# Editing a nanobody against ribosome-binding factor A

The target is ribosome-binding factor A from a Clostridiales bacterium.

Target sequence: MSFRIDRLNSEMRKVIADVIDNKIKDPRVTQMVSVTNVEVAKDLKTAKVYLSIFGDEDKCKATFEAIRNAAGFIRKELSVAFSEIRSVPSLEFKLDTSMQYSSKIESILEDIKNGGGNNGN

Starting nanobody, numbered sequentially: QVQLVESGGGLVQAGGSLRLSCAASGSISDNNFMGWYRQAPGKQRELVAAINRNGRTIYADSVKGRFTISRDNAKNTVYLQMNSLKPGDTAVYYCNLIEFFPGDPKAYWGQGTQVTVSS

A model of the two together, with the target as the first chain:
């Protein structure tokens, strides 16, 4: 039972990522987005969708709001992709510390700049 | 752990082309970005281009229209086609892979390949 939910979480993550990358047409979706995790509730009625957004802070906020406003469209695309499921969960989008990810990635890049390029060899 | 092996650098005349390749090996999650960064002498390392598994790309303004990033997901390999090269493109080019785990992204870097564009 738990690994069926884990498989559903994993498959939904991939479909949601594809919809965000290729099907949302809102021009405010400018940044590159990773769906880091999907947590379908035990009752299968709701799902939390965690996003990491790479880019400038203001544009990341705009991208997140555009995706959140498109929740109904994304859910519709999920129902097409998972036609064997009677009812796909409704979606609640959350930031997976995207500003921290953006800052953490920039910090990793700063470490490389200061450390001279090649860490492992 | 993920290992990145770069190839394709070298010396080329202005206006010429080069194609960089980078193969990723090891245990790689499906949720990753791959990309290219570069660092010229005396300058900070900068993003050149990145691509996700769905084919969405981003480019630095300085290379837009001249460089094309692509990837082969089955081989975990990223490519950078560099056309219309300029002396200002001279740099060490680094392959990068970022794995996205909940709350904990992990970055991996190649050892770099020199690209030198002579005028």
């Amino acid at each position: 039972m738990s690994f069926r939910i884990d498989r559903l979480n994993s498959e939904m993550r991939k479909v949601i990522a594809d919809v965000i990358d290729n099907k949302i047409k809102d021009p405010r979706v400018t940044q590159m987005v990773s769906v880091t995790n999907v947590e379908v509730a035990k009752d299968l009625k709701t799902a939390k969708v965690y996003l990491s957004i790479f880019g400038d802070e203001d544009k990341c906020k705009a991208t997140f709001e555009a995706i959140r406003n498109a929740a109904g469209f994304i859910r519709k695309e999920l129902s097409v992709a998972f036609s064997e499921i009677r009812s796909v969960p409704s979606l609640e989008f959350k930031l997976d510390t995207s500003m921290q990810y953006s800052s953490k990635i920039e910090s990793i890049l700063e470490d490389i700049k200061n450390g001279g390029g090649n860490n492992g060899n | 752990q993920v290992q990145l092996v770069e190839s394709g650098g070298g010396l080329v005349q202005a206006g010429g082309s080069l194609r960089l390749s980078c193969a990723a090996s090891g245990s790689i999650s499906d949720n990753n970005f791959m990309g290219w960064y570069r660092q010229a002498p005396g300058k900070q390392r900068e993003l050149v281009a990145a691509i996700n598994r769905n084919g969405r790309t981003i480019y630095a303004d300085s290379v837009k229209g001249r460089f094309t990033i692509s990837r082969d997901n089955a081989k975990n390999t990223v490519y950078l086609q560099m056309n219309s090269l300029k002396p200002g493109d001279t740099a060490v080019y680094y392959c990068n892979l970022i794995e996205f785990f909940p709350g904990d992204p992990k970055a991996y870097w190649g050892q770099g390949t020199q690209v030198t564009v002579s005028s």

All structures and binding outcomes here are computed rather than measured.

## Asn31Tyr/Arg56Thr

Q: The binder's Asn31, in CDR1, hydrogen-bonds to target Ser34 and the Val35 backbone. Its Arg56, in CDR2, lies against target Asp21 and bonds to the Val29 backbone. Is Asn31Tyr/Arg56Thr a predicted downgrade from the starting design?

A: Yes, a large one, with no reliable pose. Threonine probably cannot match arginine's reach, though either edit could be responsible.

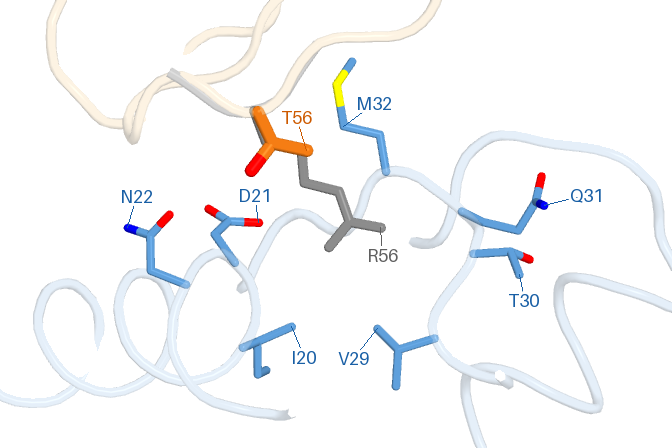
Arg56Thr, laid onto the earlier pose, near target Asp21 and Val29, with the old side chain gray, the new one orange and target residues blue. These views use one predicted model apiece and draw its polar contacts as dashes; the text follows the consensus of the predictions, so the two can differ.

## Asn31Ala/Phe101Tyr/Ala107Pro

Q: Besides Asn31, this variant edits CDR3, where Phe101 has no steady contact and Ala107 meets target Ile108. Does Asn31Ala/Phe101Tyr/Ala107Pro reduce predicted affinity?

A: Yes, sharply, and the binder's placement becomes uncertain. Alanine lacks asparagine's hydrogen-bonding amide, and proline may strain the loop.

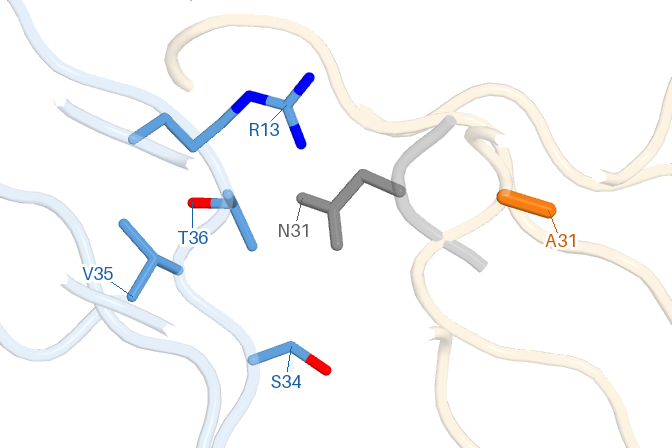
Asn31Ala near target Arg13, Ser34 and Val35.

## Phe33Ala/Asp104Ser/Pro105Ile

Q: Phe33, in CDR1, covers target Met32, Val33, Ser34 and Phe54, while Asp104 and Pro105, in CDR3, graze target Lys104. After Phe33Ala/Asp104Ser/Pro105Ile, how well should the nanobody bind?

A: Probably better, and this becomes the running best. The pose shifts: Ala33 only brushes target Met32, which binder Asn52 now meets, and Ile105 packs against target Met99 and Ile108. That hydrophobic contact may help, but no edit is isolated.

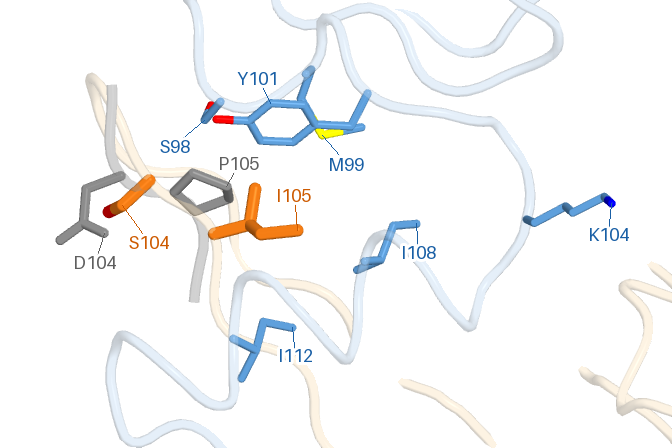
Pro105Ile and Asp104Ser near target Met99, Lys104 and Ile108.

## Ile58Asn/Ser104Asp/Ile105Ala

Q: Ile58, in CDR2, rests on target Met32 and Phe54. Ser104 skims target Asp96 and Ser98, and Ile105 meets Met99 and Ile108. Does Ile58Asn/Ser104Asp/Ile105Ala gain or lose predicted affinity?

A: It loses a great deal. Asn58 hydrogen-bonds to target Gln31 and Asp104 forms a salt bridge with target Lys104, but these apparently cannot repay the lost hydrophobic packing.

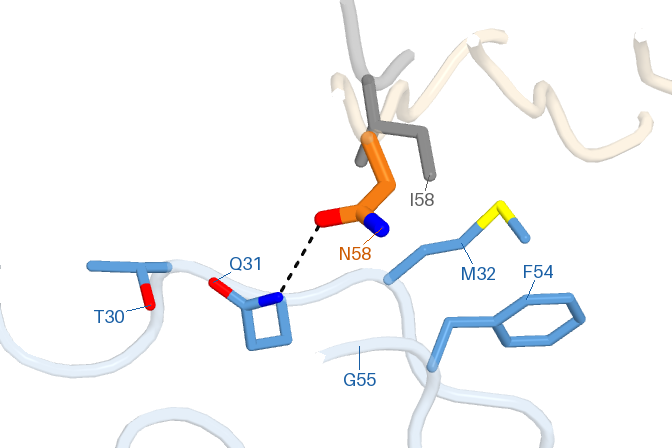
Ile58Asn near target Gln31, Met32 and Phe54.

## Ala33Ile/Ile58Leu/Ile105Pro

Q: Ala33 grazes target Met32, while Ile58 and Ile105 fill their hydrophobic patches. After Ala33Ile/Ile58Leu/Ile105Pro, does predicted binding go down?

A: No, it stays level, and the running best stands. Ile33 meets target Met32, Leu58 keeps Met32 and Phe54, and Pro105 lies on Ser98 and Met99. These nonpolar contacts seem roughly equivalent overall.

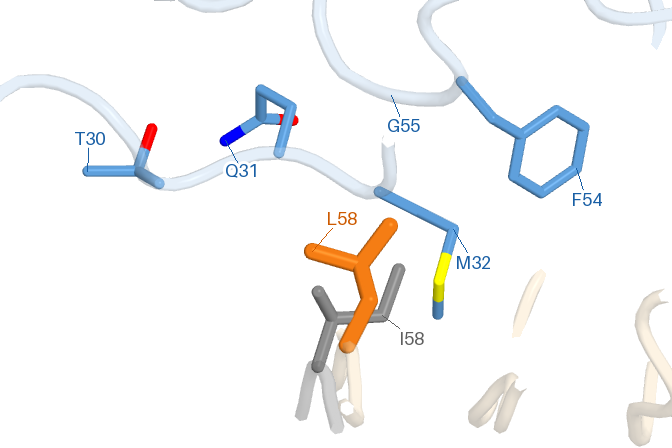
Ile58Leu near target Gln31, Met32 and Phe54.

## Asn31Ser/Ala50Gly/Phe101Ile

Q: Asn31 bonds to target Ser34 and Val35. Ala50, in CDR2, brushes target Met32, and Phe101 skims Thr36, Asp96 and Ser98. Should we expect Asn31Ser/Ala50Gly/Phe101Ile to be a downgrade?

A: Yes, a downgrade. The pose moves, and Ser31 keeps the bond to target Ser34 but misses the Val35 backbone, perhaps because serine is shorter.

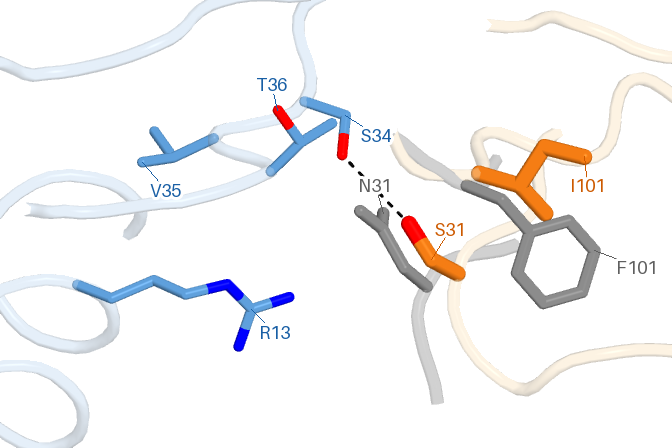
Asn31Ser and Phe101Ile, with target Ser34, Val35 and Thr36.

## Ala50Gly/Phe100Ile/Ile105Phe

Q: Ala50 lightly meets target Met32. In CDR3, Phe100 rests on target Ser34 and Met99, and Ile105 on Met99 and Ile108. Does Ala50Gly/Phe100Ile/Ile105Phe reduce modelled affinity?

A: Yes, it reduces it. Ile100 lies on target Ser34 and Thr36, and Phe105 trades Ile108 for Gly120. The contacts single out no cause, though glycine may loosen the binder's strand.

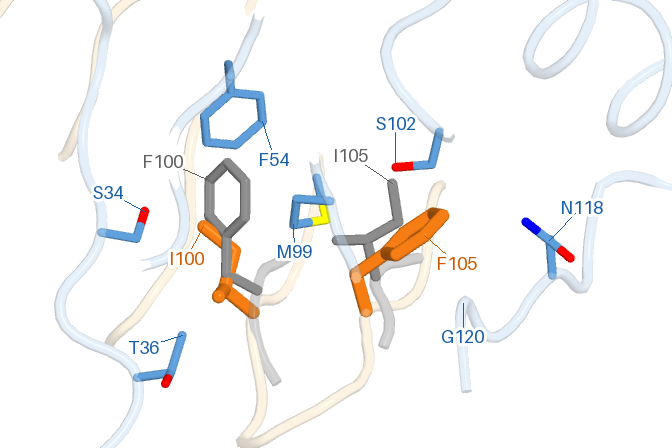
Ile105Phe and Phe100Ile near target Ser34, Thr36 and Met99.

## Ile51Glu/Phe100Leu/Gly103Val

Q: Ile51, in CDR2, grazes target Met32, Phe100 meets Ser34 and Met99, and the backbone of Gly103, in CDR3, bonds to target Asp96. How well should Ile51Glu/Phe100Leu/Gly103Val bind?

A: Probably far less well, with no dependable pose. Position 51 usually faces a nanobody's core, where charge is costly, and valine may restrict the turn at 103.

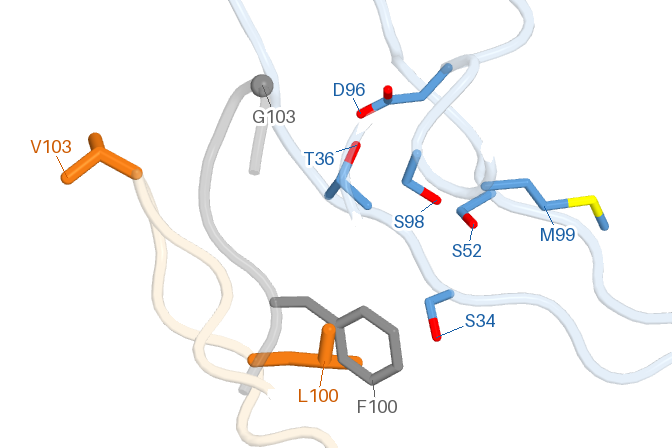
Phe100Leu and Gly103Val near target Ser34, Asp96 and Met99.

## Ile51Leu/Arg56Tyr/Pro102Tyr

Q: Ile51 skims target Met32, Arg56 spans Asp21 and Val29, and Pro102, in CDR3, rests on target Asn37. Does Ile51Leu/Arg56Tyr/Pro102Tyr gain or lose computed affinity?

A: It loses heavily, and no clear pose emerges. Losing arginine's charge or proline's rigidity could each contribute.

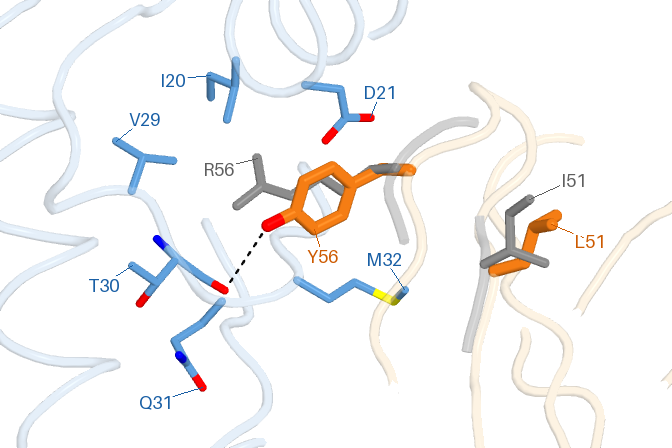
Arg56Tyr and Ile51Leu near target Asp21, Val29 and Met32.

## Arg56Glu/Ile105Leu/Ala107Ile

Q: Arg56 lies beside target Asp21, Ile105 meets Met99 and Ile108, and Ala107 grazes Ile112. After Arg56Glu/Ile105Leu/Ala107Ile, does predicted binding fall?

A: Yes, steeply, and the complex cannot be placed with confidence. Glutamate would bring a negative charge next to target Asp21, so repulsion is plausible.

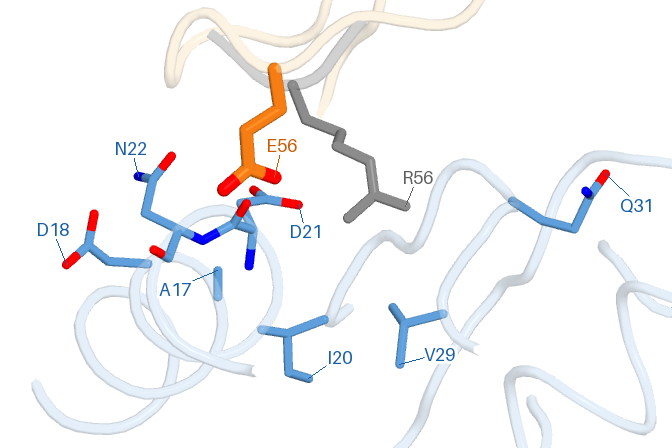
Arg56Glu, laid onto the earlier pose, near target Asp18, Asp21 and Val29.

## Ile58Leu/Phe101Tyr

Q: Ile58 sits on target Met32 and Phe54, and Phe101 brushes Thr36, Asp96 and Ser98. Is Ile58Leu/Phe101Tyr a predicted downgrade?

A: No, an upgrade, and the new running best. Leu58 keeps both partners, Tyr101 remains peripheral, and binder Ala50 now packs against target Met32. A snugger fit around that methionine may explain it, though neither edit is tested alone.

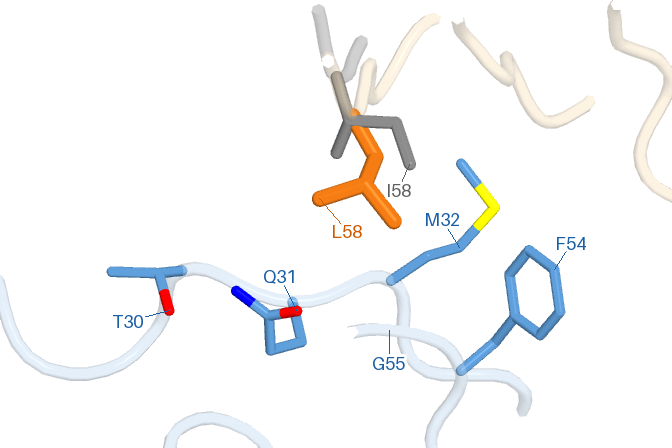
Ile58Leu beside target Met32 and Phe54.

## Tyr101Asp/Gly103Glu/Ile105Arg

Q: The binder's Tyr101 skims target Thr36 and Asp96, Gly103 bonds to Asp96, and Ile105 meets target Ile108. Does Tyr101Asp/Gly103Glu/Ile105Arg reduce predicted affinity?

A: Yes, it does. In a shifted pose, Arg105 forms a salt bridge with target Asp96, but Asp101 and Glu103 make no lasting contact. The new acids may be unwelcome near that aspartate.

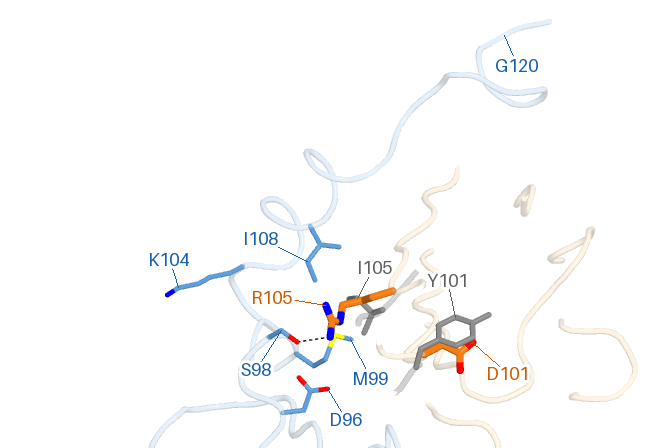
Ile105Arg and Tyr101Asp near target Asp96, Ser98 and Met99.

## Ala50Ser/Leu58Thr/Phe100Tyr

Q: Ala50 and Leu58 share target Met32, Leu58 also reaches Phe54, and Phe100 lies on Ser34. With a hydroxyl at each position, how well should Ala50Ser/Leu58Thr/Phe100Tyr bind?

A: Probably less well. Tyr100 keeps target Ser34, but Ser50 draws back from Met32 and Thr58 loses Phe54. This patch seems to prefer nonpolar partners.

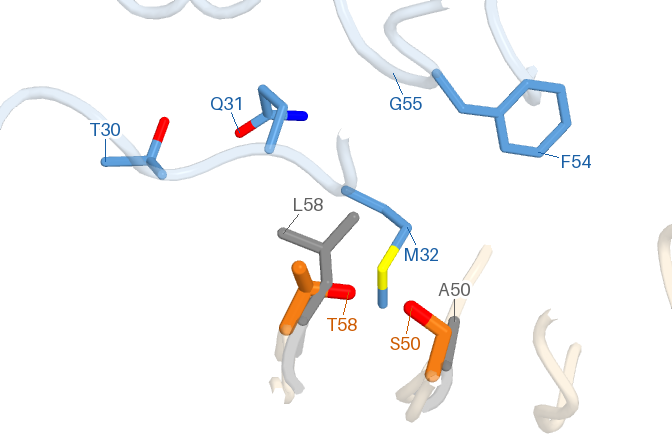
Leu58Thr and Ala50Ser near target Gln31, Met32 and Phe54.

## Asn52Arg/Arg56Ser/Tyr108Ile

Q: In CDR2, Asn52 and Arg56 both hydrogen-bond to target Asp21, while the binder's Tyr108 grazes target Asn119. Does Asn52Arg/Arg56Ser/Tyr108Ile gain or lose predicted affinity?

A: It loses by a wide margin. Arg52 makes a salt bridge with target Asp21, but the pose shifts, position 56 loses its backbone bonds and binder Leu58 leaves target Phe54. Relocating the positive charge apparently cannot replace the original arrangement.

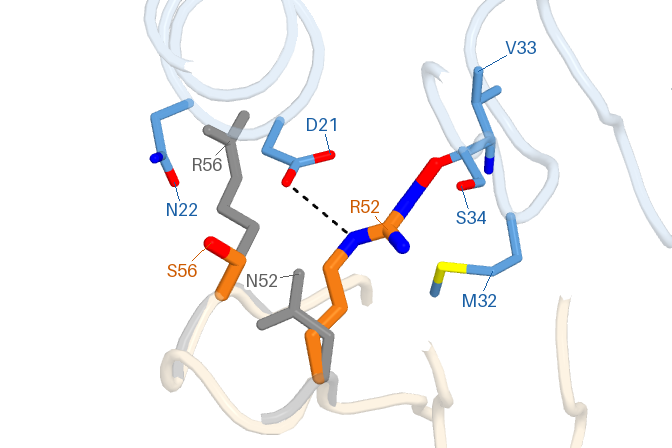
Asn52Arg and Arg56Ser, with the old binder laid onto the new pose, near target Asp21, Met32 and Val33.

## Asn54Ile/Gly103Arg

Q: Asn54, in CDR2, hydrogen-bonds to target Asp21, and Gly103 to target Asp96. After Asn54Ile/Gly103Arg, does modelled binding go down?

A: Yes, a long way. Arg103 keeps the backbone bond, but Ile54 presses on target Asp21 without bonding. Covering a carboxylate with a nonpolar group is probably costly, as may be losing glycine's flexibility.

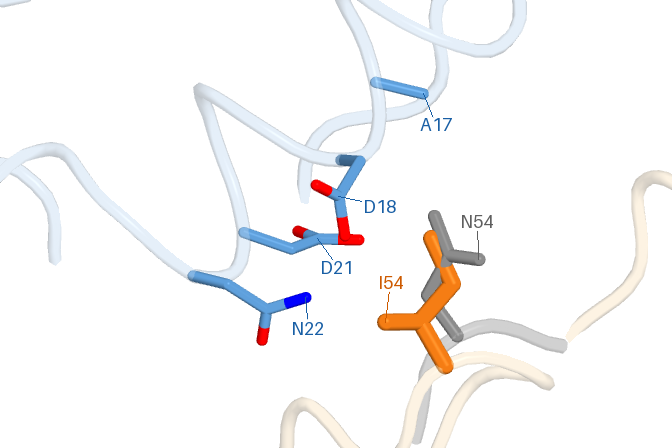
Asn54Ile near target Asp18, Asp21 and Asn22.

## Ser29Pro/Phe100Ile/Ile105Val

Q: Ser29, in CDR1, has no steady partner, Phe100 meets target Ser34, and Ile105 meets target Ile108. Should we expect Ser29Pro/Phe100Ile/Ile105Val to be a downgrade?

A: Yes. Ile100 keeps target Ser34, and Val105 moves to target Tyr101. Pro29 makes no steady contact but may distort CDR1; the contacts leave the cause open.

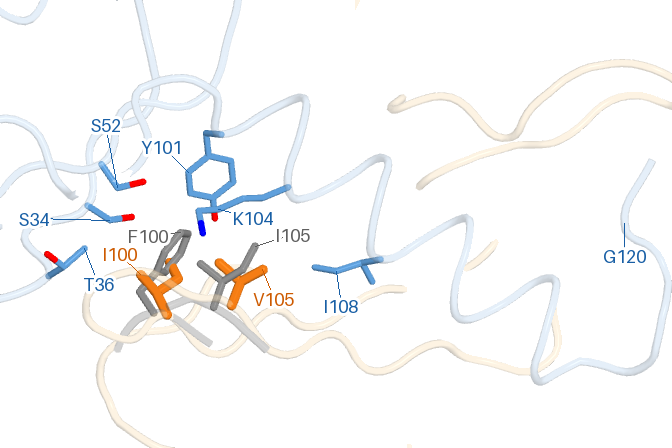
Ile105Val and Phe100Ile near target Ser34, Tyr101 and Ile108.

## Asn31Tyr/Ala33Thr/Asn54Ser

Q: Asn31 bonds to target Ser34 and Val35, Ala33 brushes Met32, and Asn54 bonds to Asp21. Does Asn31Tyr/Ala33Thr/Asn54Ser reduce predicted affinity?

A: Yes, greatly. Tyr31 still bonds to target Val35 and Ser54 to Asp21, although the Ser34 bond and binder Ala50's packing against target Met32 disappear. So much survives that the size of the drop is hard to explain.

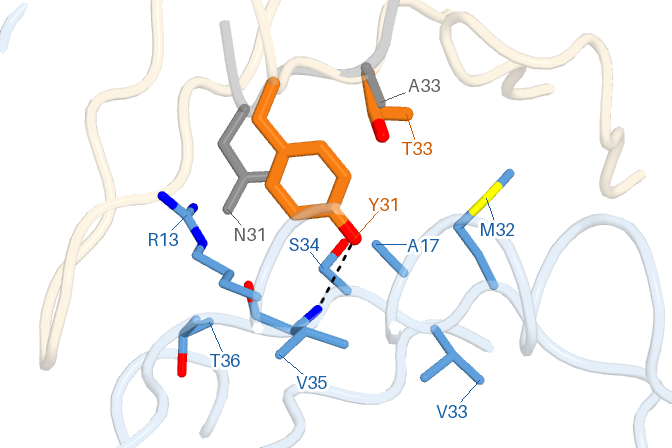
Asn31Tyr and Ala33Thr near target Arg13, Met32, Ser34 and Val35.

## Ala33Ile/Phe100Ile/Ile105Ala

Q: Ala33 grazes target Met32, Phe100 rests on Ser34, and Ile105 on target Ile108. After Ala33Ile/Phe100Ile/Ile105Ala, how well should the nanobody bind?

A: Probably better, and the edits are kept. Ile33 packs against target Met32, and Ile100 and Ala105 both meet Met99, although binder Asn31 loses its bond to target Ser34. Each edit has appeared before without a gain, so the benefit likely depends on context.

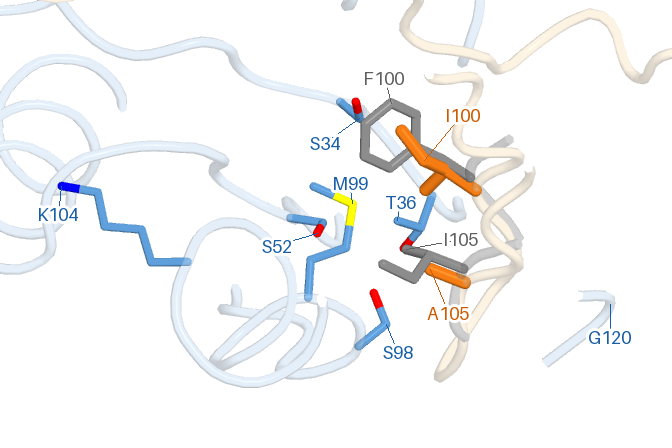
Phe100Ile and Ile105Ala near target Ser34, Thr36 and Met99.

## The best design and what the target wants

This last variant is the best overall, with a confidently modelled interface and far better predicted binding than the start. Relative to the start, it carries Phe33Ile/Ile58Leu/Phe100Ile/Phe101Tyr/Asp104Ser/Pro105Ala.

Final sequence: QVQLVESGGGLVQAGGSLRLSCAASGSISDNNIMGWYRQAPGKQRELVAAINRNGRTLYADSVKGRFTISRDNAKNTVYLQMNSLKPGDTAVYYCNLIEIYPGSAKAYWGQGTQVTVSS

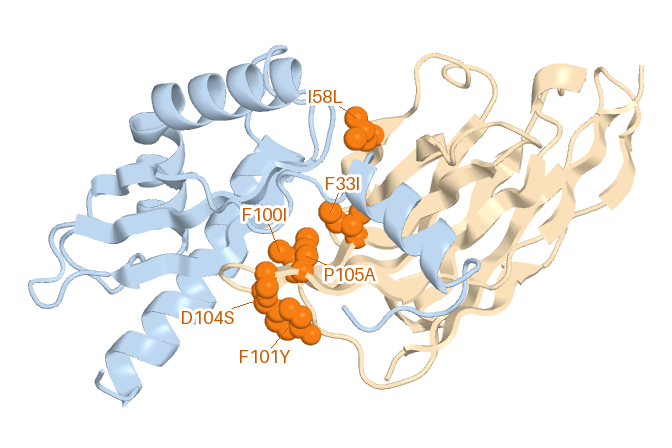
The final complex, with the target pale blue, the binder pale orange and side chains that differ from the start as orange spheres.

The predictions favor keeping the binder's polar anchors: Asn52, Asn54 and Arg56 around target Asp21, with Arg56 also reaching the Val29 backbone; Asn31 at the target's Val35 backbone; and Gly103 at target Asp96. Every variant that replaces one of these fares worse, though always alongside other edits.

They also favor aliphatic side chains on the target's hydrophobic patches: binder Ile33 on Met32, Leu58 and framework Leu47 on Phe54, and Ile100 and Ala105 on Met99.

They disfavor polar residues at binder position 58, acids facing target Asp21, and replacing binder Ala50 or Ile51. A new salt bridge is not enough either: each variant that gains one is predicted to bind less well.